User: The target is the DUF6894 domain-containing protein from Methylobacterium.
Target sequence: MPRFFGHMHTPAGIEVDRTGLEFPSFEAAYLAICQCIMEIMSEADVRKILPERCWFEITDAAGRCLMKVPFAEAVEQALRALRDAARR
Starting binder, 94 residues: GREEIEEILRRIIKVLRELSKKMDNKEIKKILREMIEVLEEYLENGVSPLTEEDLPYLLFLFAFVKVIIEEYGETSEEWEEELLEILRELRRRR

Co-folded model of the target and the binder:
Amino acid sequence: MPRFFGHMHTPAGIEVDRTGLEFPSFEAAYLAICQCIMEIMSEADVRKILPERCWFEITDAAGRCLMKVPFAEAVEQALRALRDAARR
Amino acid sequence: GREEIEEILRRIIKVLRELSKKMDNKEIKKILREMIEVLEEYLENGVSPLTEEDLPYLLFLFAFVKVIIEEYGETSEEWEEELLEILRELRRRR
Repeated sequence: MPRFFGHMHTPAGIEVDRTGLEFPSFEAAYLAICQCIMEIMSEADVRKILPERCWFEITDAAGRCLMKVPFAEAVEQALRALRDAARR
Repeated sequence: GREEIEEILRRIIKVLRELSKKMDNKEIKKILREMIEVLEEYLENGVSPLTEEDLPYLLFLFAFVKVIIEEYGETSEEWEEELLEILRELRRRR
């Protein structure tokens, strides 16, 4: 399984992911990053984390940037999940 | 119980509507309207009440709104109390 890395960019700097995680696909890594954003924002004082100023950079093992995921994009994912739950 | 969560959701929707009227940012207004639509679906359908599995999504969305409220110079105390009430209700249902 390929290994992906998620580096968090904030106004304070970059929090580098030195470990990474193996996922069956890039899409799986993307969804995990969205979940990670949701957990970070749910437990942090959001006055210190402005979603429009923060984003994850997903890279492969060679360090190539595959995608940038703004924290705001996770809002759409959370809304989609709640809408699906409401319709159960 | 379920009736308490529904009452809290109605109050939250009211706050979101007032906040949406104050917004000039189109992306934030869209997000607020989508939040209202989702919460209204919970109230309309009633078949699938909020559960602990929904909690991470709700906490994240509520934290997002708190940032917006405070950036517009308003106090978020009432909003925080609503969030805490929902949080307590959902976590007691493990």
The effects we discuss are what a structure prediction model expects, and real binding may differ. If we make S48E and E71S together in the binder, do we lose affinity?

Expert: No, predicted affinity is kept, at about the level of the starting design, which remains the best design so far. Binder Ser48, in a loop, hydrogen-bonds to the backbone of target Ala85 and rests on target Arg88; Glu48 holds neither contact steadily. On helix 3, Glu71 lies against target Leu50, and Ser71 loses that. Binder Asn45 also gives up its hydrogen bond to the backbone of target Ala86. Perhaps these edge contacts contribute little.

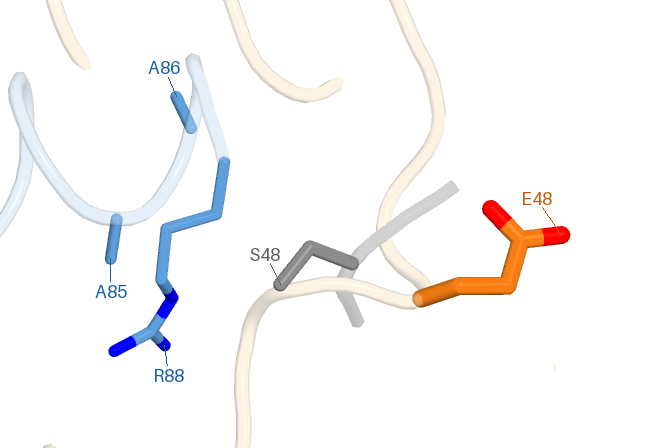
The S48E mutation near target Ala85, Ala86 and Arg88, with the old side chain in gray, the new one in orange and the target's residues in blue. Here and below, any dashes link polar atoms that lie close in one sampled model; some don't hold up in repeat predictions, and the text doesn't count them.

User: What is the expected affinity change for the L87K variant?

Expert: An increase is predicted, so Lys87 is carried forward in the best design so far. The contacts don't explain it: position 87, on helix 4, has no steady target contact as leucine or as lysine. Elsewhere, the backbone of binder Pro49 gains a hydrogen bond to target Arg88, while Ser48 loses its bond to the backbone of Ala85.

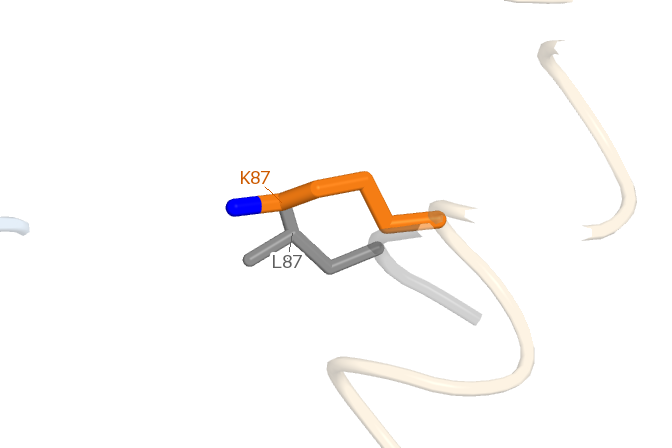
The L87K mutation on binder helix 4, with no target residue close enough to be drawn.

User: Does combining E41Q, Y42F and F64Y bring about stronger binding than that of the best design so far?

Expert: Yes, stronger binding is predicted, and all three mutations are carried forward. On helix 2, Glu41 forms a salt bridge with target Arg87; Gln41 gives that up and sits against Ala86. Next to it, Tyr42 loses a hydrogen bond to the backbone of target Leu82, but Phe42 lies against Leu82, Ala85 and Ala86. On helix 3, Tyr64 keeps Phe64's contacts with target Pro51 and Val75 but not the one with Met41. A nonpolar ring suits the greasy patch at position 42, which may help, though the three mutations aren't separated.

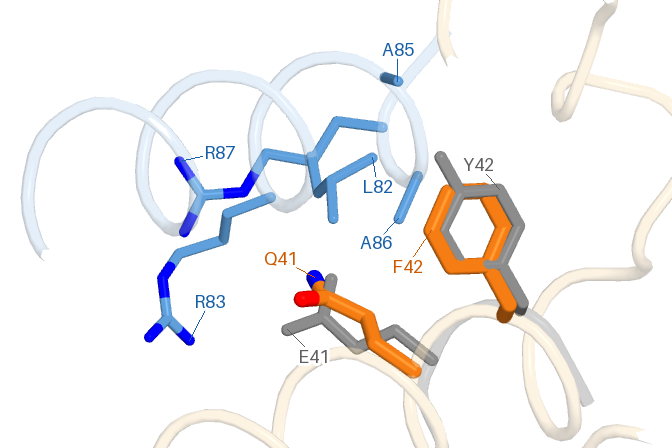
The E41Q and Y42F mutations near target Leu82, Arg83, Ala85, Ala86 and Arg87.

User: Compare the variant carrying P49R, T51Y and E71F with the best design so far: which is predicted to bind the target more tightly?

Expert: Neither; they look equivalent in the predictions, and the best design so far stays as it was. In the loop, Pro49 touches target Arg88 and bonds to it through its backbone; Arg49 instead hydrogen-bonds to the backbone of target Ala86 and Arg87. Tyr51 makes only slight contact with Arg88, as Thr51 does. Phe71 settles against target Leu50, and Tyr64 gains a hydrogen bond to target Glu52, but binder Asp54 loses its contact with Leu82. Gains and losses may simply offset each other.

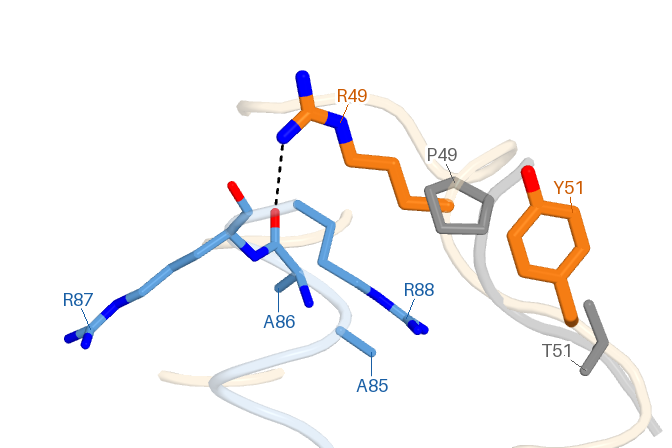
The P49R and T51Y mutations near target Ala85, Ala86, Arg87 and Arg88.

User: True or false: P49G alone would cost the binder some of its binding to the target.

Expert: False; binding is predicted to be retained, with no gain, so Pro49 stays. Gly49 loses the proline side chain's contact with target Arg88 but keeps the backbone hydrogen bond to it. That side-chain contact probably matters little.

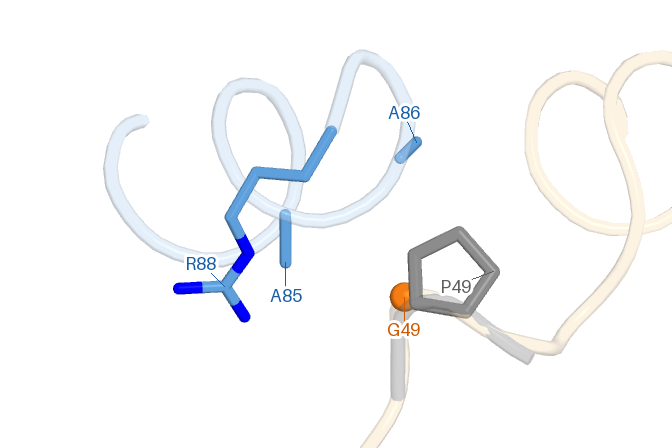
The P49G mutation near target Ala85, Ala86 and Arg88.

User: If we make E34Y and P49V, do we lose affinity?

Expert: No, predicted affinity is about the same, and the best design so far is unchanged. On helix 2, Glu34 leans on target Leu79 but sits near Glu76, a like charge. Tyr34 keeps Leu79 and removes that charge. Val49 touches target Ala86, replacing both of Pro49's contacts with Arg88, and binder Ile31 loses its hold on Val75. Relief from the like charge may be offset by those losses.

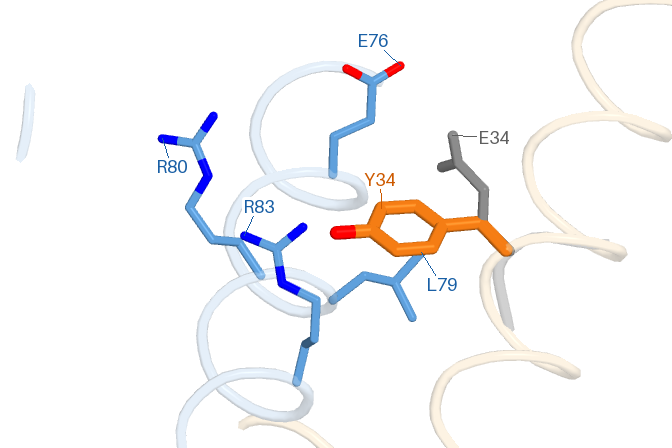
The E34Y mutation near target Glu76, Leu79, Arg80 and Arg83.

User: What is the expected affinity change for the variant with Q41L, F60L and Y64R?

Expert: A decrease is predicted, so none of the three is kept. On helix 3, Phe60 fills a pocket lined by target Met38, Met41, Ala74, Val75 and Ala78, and its backbone bonds to Ser42. Leu60 keeps only Met38, Ala74 and Ala78. Arg64 makes just glancing contact with Pro51 and Val75, where Tyr64 rests firmly, and Leu41 holds Ala86 less well than Gln41. A charged arginine is a poor match for nonpolar Pro51 and Val75, which may be part of the cause.

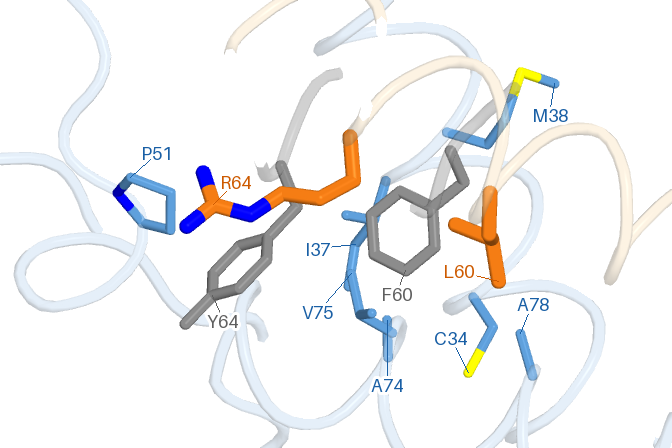
The F60L and Y64R mutations near target residues including Met38, Pro51, Ala74, Val75 and Ala78.

User: Does the variant with E34Q, M35H and L59V bring about stronger binding than that of the best design so far?

Expert: No, binding is predicted to weaken by a large margin, and the design stays as it was. Before the change, helix 2 places Glu34 and Met35 against target Leu79, while Leu59 on helix 3 lightly meets Ser42. Afterwards the model finds no dependable placement for the binder, so new contacts can't be read. Histidine is more polar than methionine and may suit Leu79 poorly, but the blame can't be assigned.

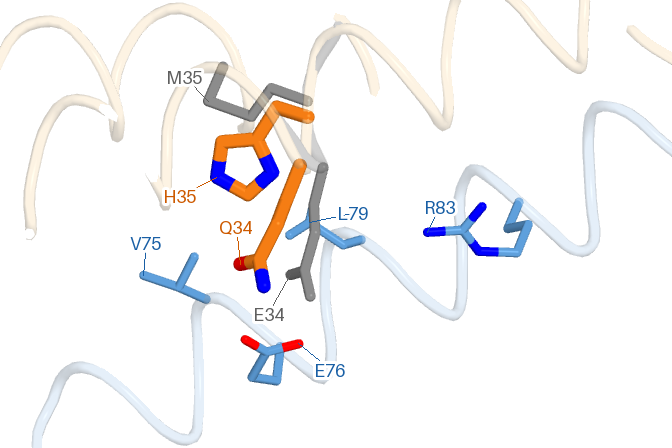
The E34Q and M35H mutations, laid onto the earlier design's pose, near target Val75, Glu76, Leu79 and Arg83.

User: Compare the M35V and V38Y variant with the best design so far: which is predicted to bind the target more tightly?

Expert: The best design so far does, so Met35 and Val38 both stay. Val35 loses Leu79 and only grazes target Val75. Tyr38 keeps Val38's contacts with Leu82 and Arg83 and adds Leu79. Binder Tyr64 gains Ala72, while Phe42 loses Ala85. Valine is shorter than methionine, which may leave Leu79 less well covered by position 35.

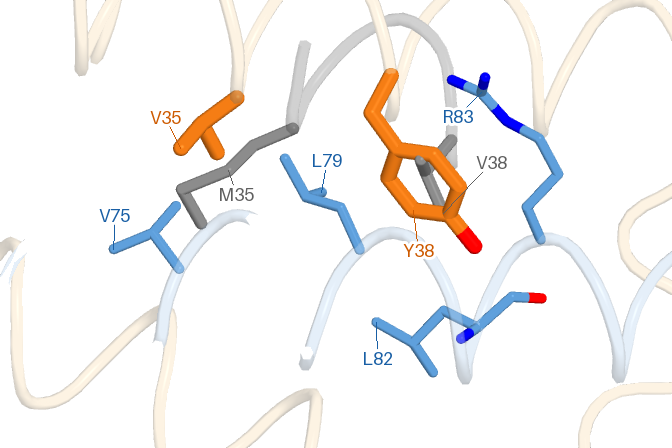
The M35V and V38Y mutations near target Val75, Leu79, Leu82 and Arg83.

User: True or false: I31F would cost the binder some of its binding to the target.

Expert: False; binding is predicted to be retained, but not improved, so Ile31 stays. Ile31, on helix 2, touches target Val75; Phe31 touches Val75 and Leu79. Both side chains are nonpolar, which may be why the exchange is tolerated.

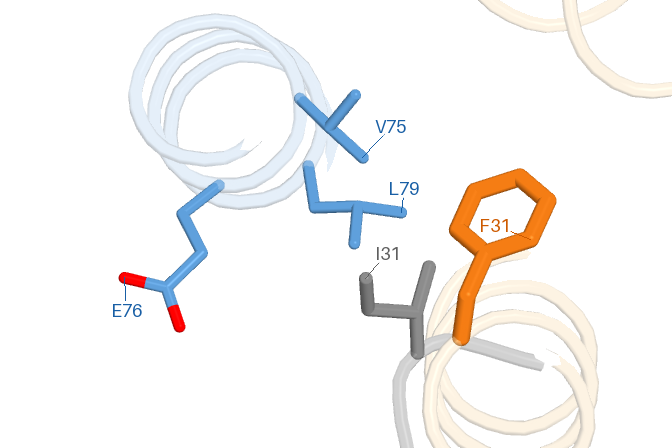
The I31F mutation near target Val75, Glu76 and Leu79.

User: If we make P56T and F60G, do we lose affinity?

Expert: No, we gain it, according to the predictions, and both mutations are carried forward. This is surprising, because Gly60 gives up most of Phe60's packing and its backbone bond to Ser42, keeping light contact with Met38, Met41 and Ser42. But Thr56, one turn earlier on helix 3, now meets target Met38 and Glu39, where Pro56 only brushed Ser42. Binder Tyr57 gains Gln35, Leu61 gains Met38 and Tyr64 gains Met41. The small glycine may let its neighbors come closer, though P56T could equally be responsible.

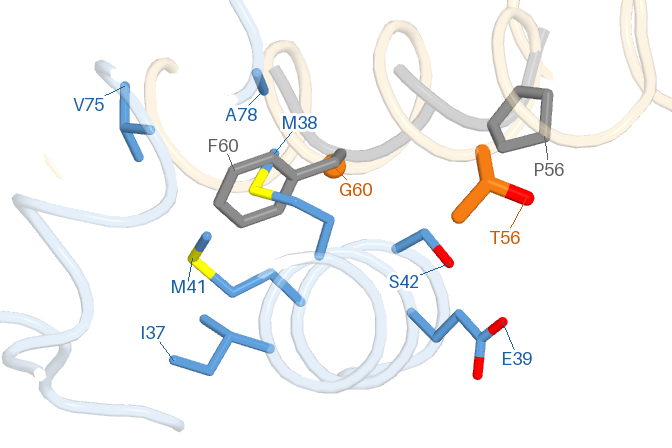
The P56T and F60G mutations near target residues including Met38, Glu39, Met41, Ser42, Val75 and Ala78.

User: What is the expected affinity change for the L61W and A63Q variant?

Expert: A large increase is predicted, and both mutations join the best design so far. On helix 3, Leu61 sits against target Met38 and Leu79, whereas Trp61 only skims Met38 and Val75. Ala63 has slight contact with Met41 and Ser42; Gln63 rests on Met41 and Val46 and hydrogen-bonds to the backbone of Glu43. Glutamine's polar end, which alanine lacks, may help, but the pair isn't separated here.

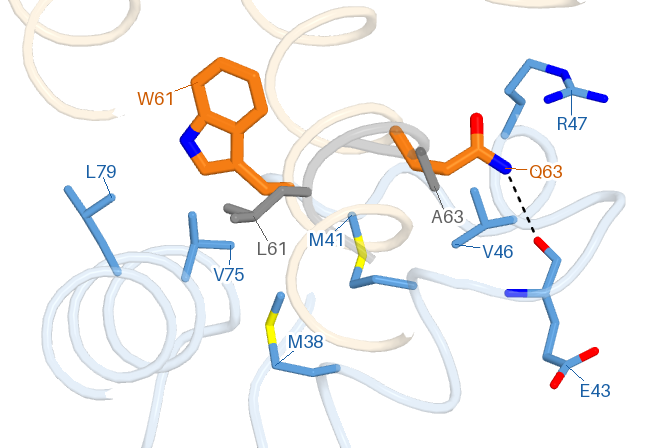
The L61W and A63Q mutations near target residues including Met38, Met41, Glu43, Val46, Val75 and Leu79.

User: Does the variant with L58I and W61L bring about stronger binding than that of the best design so far?

Expert: No, binding is predicted to weaken, so Leu58 and Trp61 stay. The direct contacts don't explain this: Ile58 still meets target Leu82, and Leu61 touches Met38, Val75 and Leu79 more firmly than Trp61 does. Elsewhere, though, binder Met35 loses Leu79.

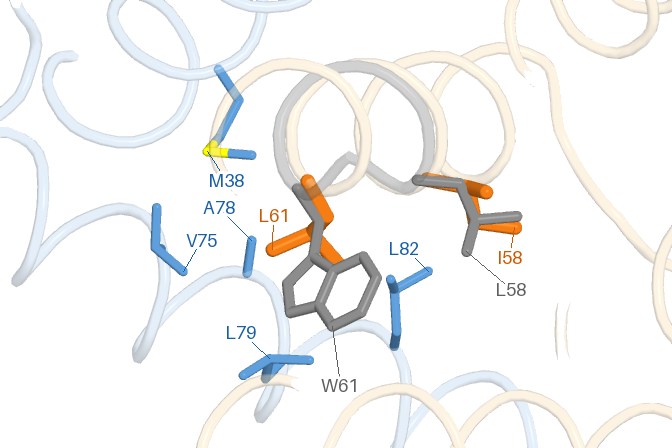
The L58I and W61L mutations near target Met38, Val75, Ala78, Leu79 and Leu82.

User: Compare the Y57L and R94L variant with the best design so far: which is predicted to bind the target more tightly?

Expert: The best design so far does, and it keeps Tyr57 and Arg94. On helix 3, Tyr57 spans target Gln35, Met38, Ala78, Ala81 and Leu82; Leu57 loses Gln35 and Ala81. In the loop at the binder's end, Arg94 hydrogen-bonds to target Ser42, which nonpolar Leu94 cannot do through its side chain. Either loss could contribute.

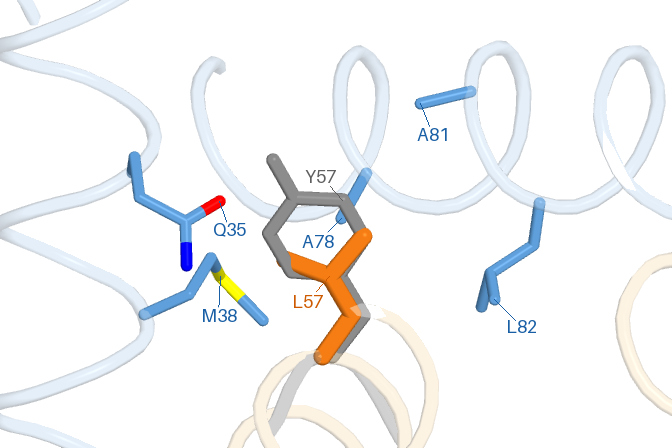
The Y57L mutation near target Gln35, Met38, Ala78, Ala81 and Leu82.

User: True or false: K87P and R91K would cost the binder some of its binding to the target.

Expert: True, a loss of binding is predicted, and neither mutation is kept. On helix 4, Arg91 hydrogen-bonds to the backbone of target Ser42, while Lys91 only grazes Ser42 and Glu43. Position 87 still has no target contact, but proline tends to disrupt helices, which may matter here. Binder Gln63 also loses its bond to the backbone of Glu43, and Gln41 loses Ala86.

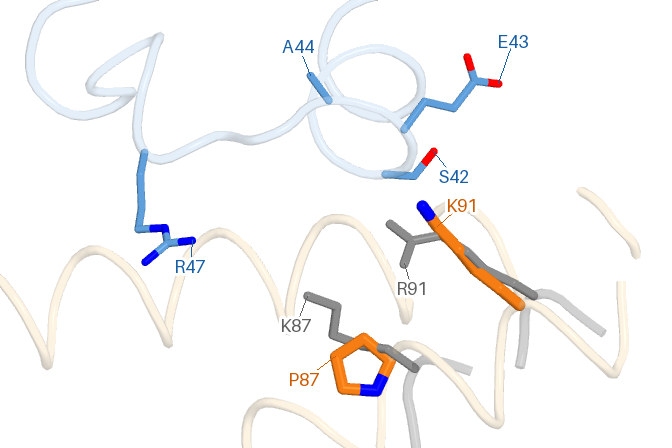
The K87P and R91K mutations near target Ser42, Glu43, Ala44 and Arg47.

User: If we make V38K and E53T, do we lose affinity?

Expert: Yes, predicted affinity falls sharply, and the best design so far stands. Val38, on helix 2, nestles among target Leu79, Leu82 and Arg83; Glu53, on helix 3, has no steady contact. With both changed, the model no longer settles on a reliable pose. A positive lysine suits neither the leucines nor the like-charged Arg83, a plausible cause, though E53T isn't ruled out.

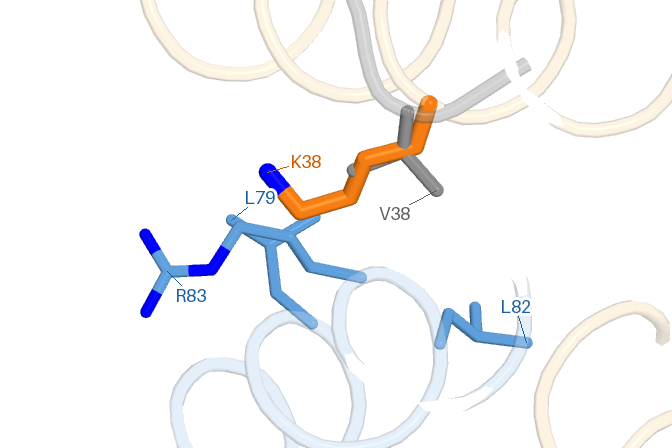
The V38K mutation near target Leu79, Leu82 and Arg83.

User: Which design is the best overall, then?

Expert: The one that already carries L87K, E41Q, Y42F, F64Y, P56T, F60G, L61W and A63Q. It is predicted to bind far better than the start.
Final binder sequence: GREEIEEILRRIIKVLRELSKKMDNKEIKKILREMIEVLEQFLENGVSPLTEEDLTYLLGWFQYVKVIIEEYGETSEEWEEELLEIKRELRRRR

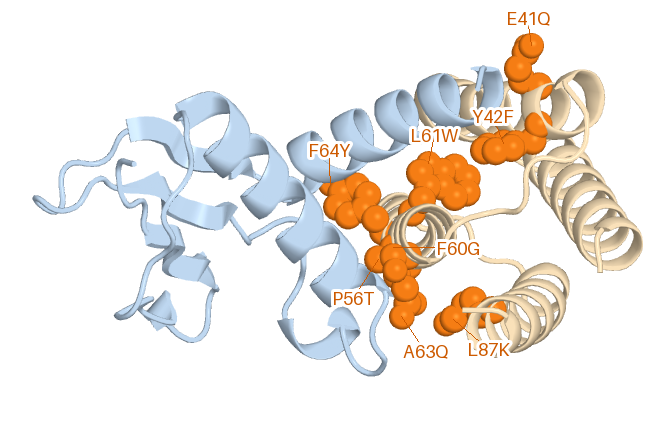
The whole final complex, with the target in pale blue, the binder in pale orange and the side chains that differ from the start as orange spheres.

User: What does this target want from a binder?

Expert: The predictions favor a nonpolar face on helix 2, with Met35, Val38 and Phe42 covering target Leu79, Leu82, Ala85 and Ala86. Variants with histidine at 35 or lysine at 38 fare far worse, though always alongside other mutations. On helix 3, they favor Tyr57 and Leu58 over the Met38 to Leu82 groove, Tyr64 by Pro51 and Val75, and Gln63 reaching the backbone of Glu43. Gly60 and Trp61 arrive in improved pairs, so their own shares remain unknown.

Around the edge, polar and charged side chains have a role: Asp54 pairs with target Arg88, Asn45 bonds to the backbone of Ala86, and Arg91 and Arg94 reach Ser42. Position 49 tolerates glycine alone, and arginine or valine in combinations, without a predicted gain. What to avoid is charge against the nonpolar patch, lysine near target Arg83, and trading away Tyr57 or Arg91, with the caution that these last losses were also predicted for paired mutations.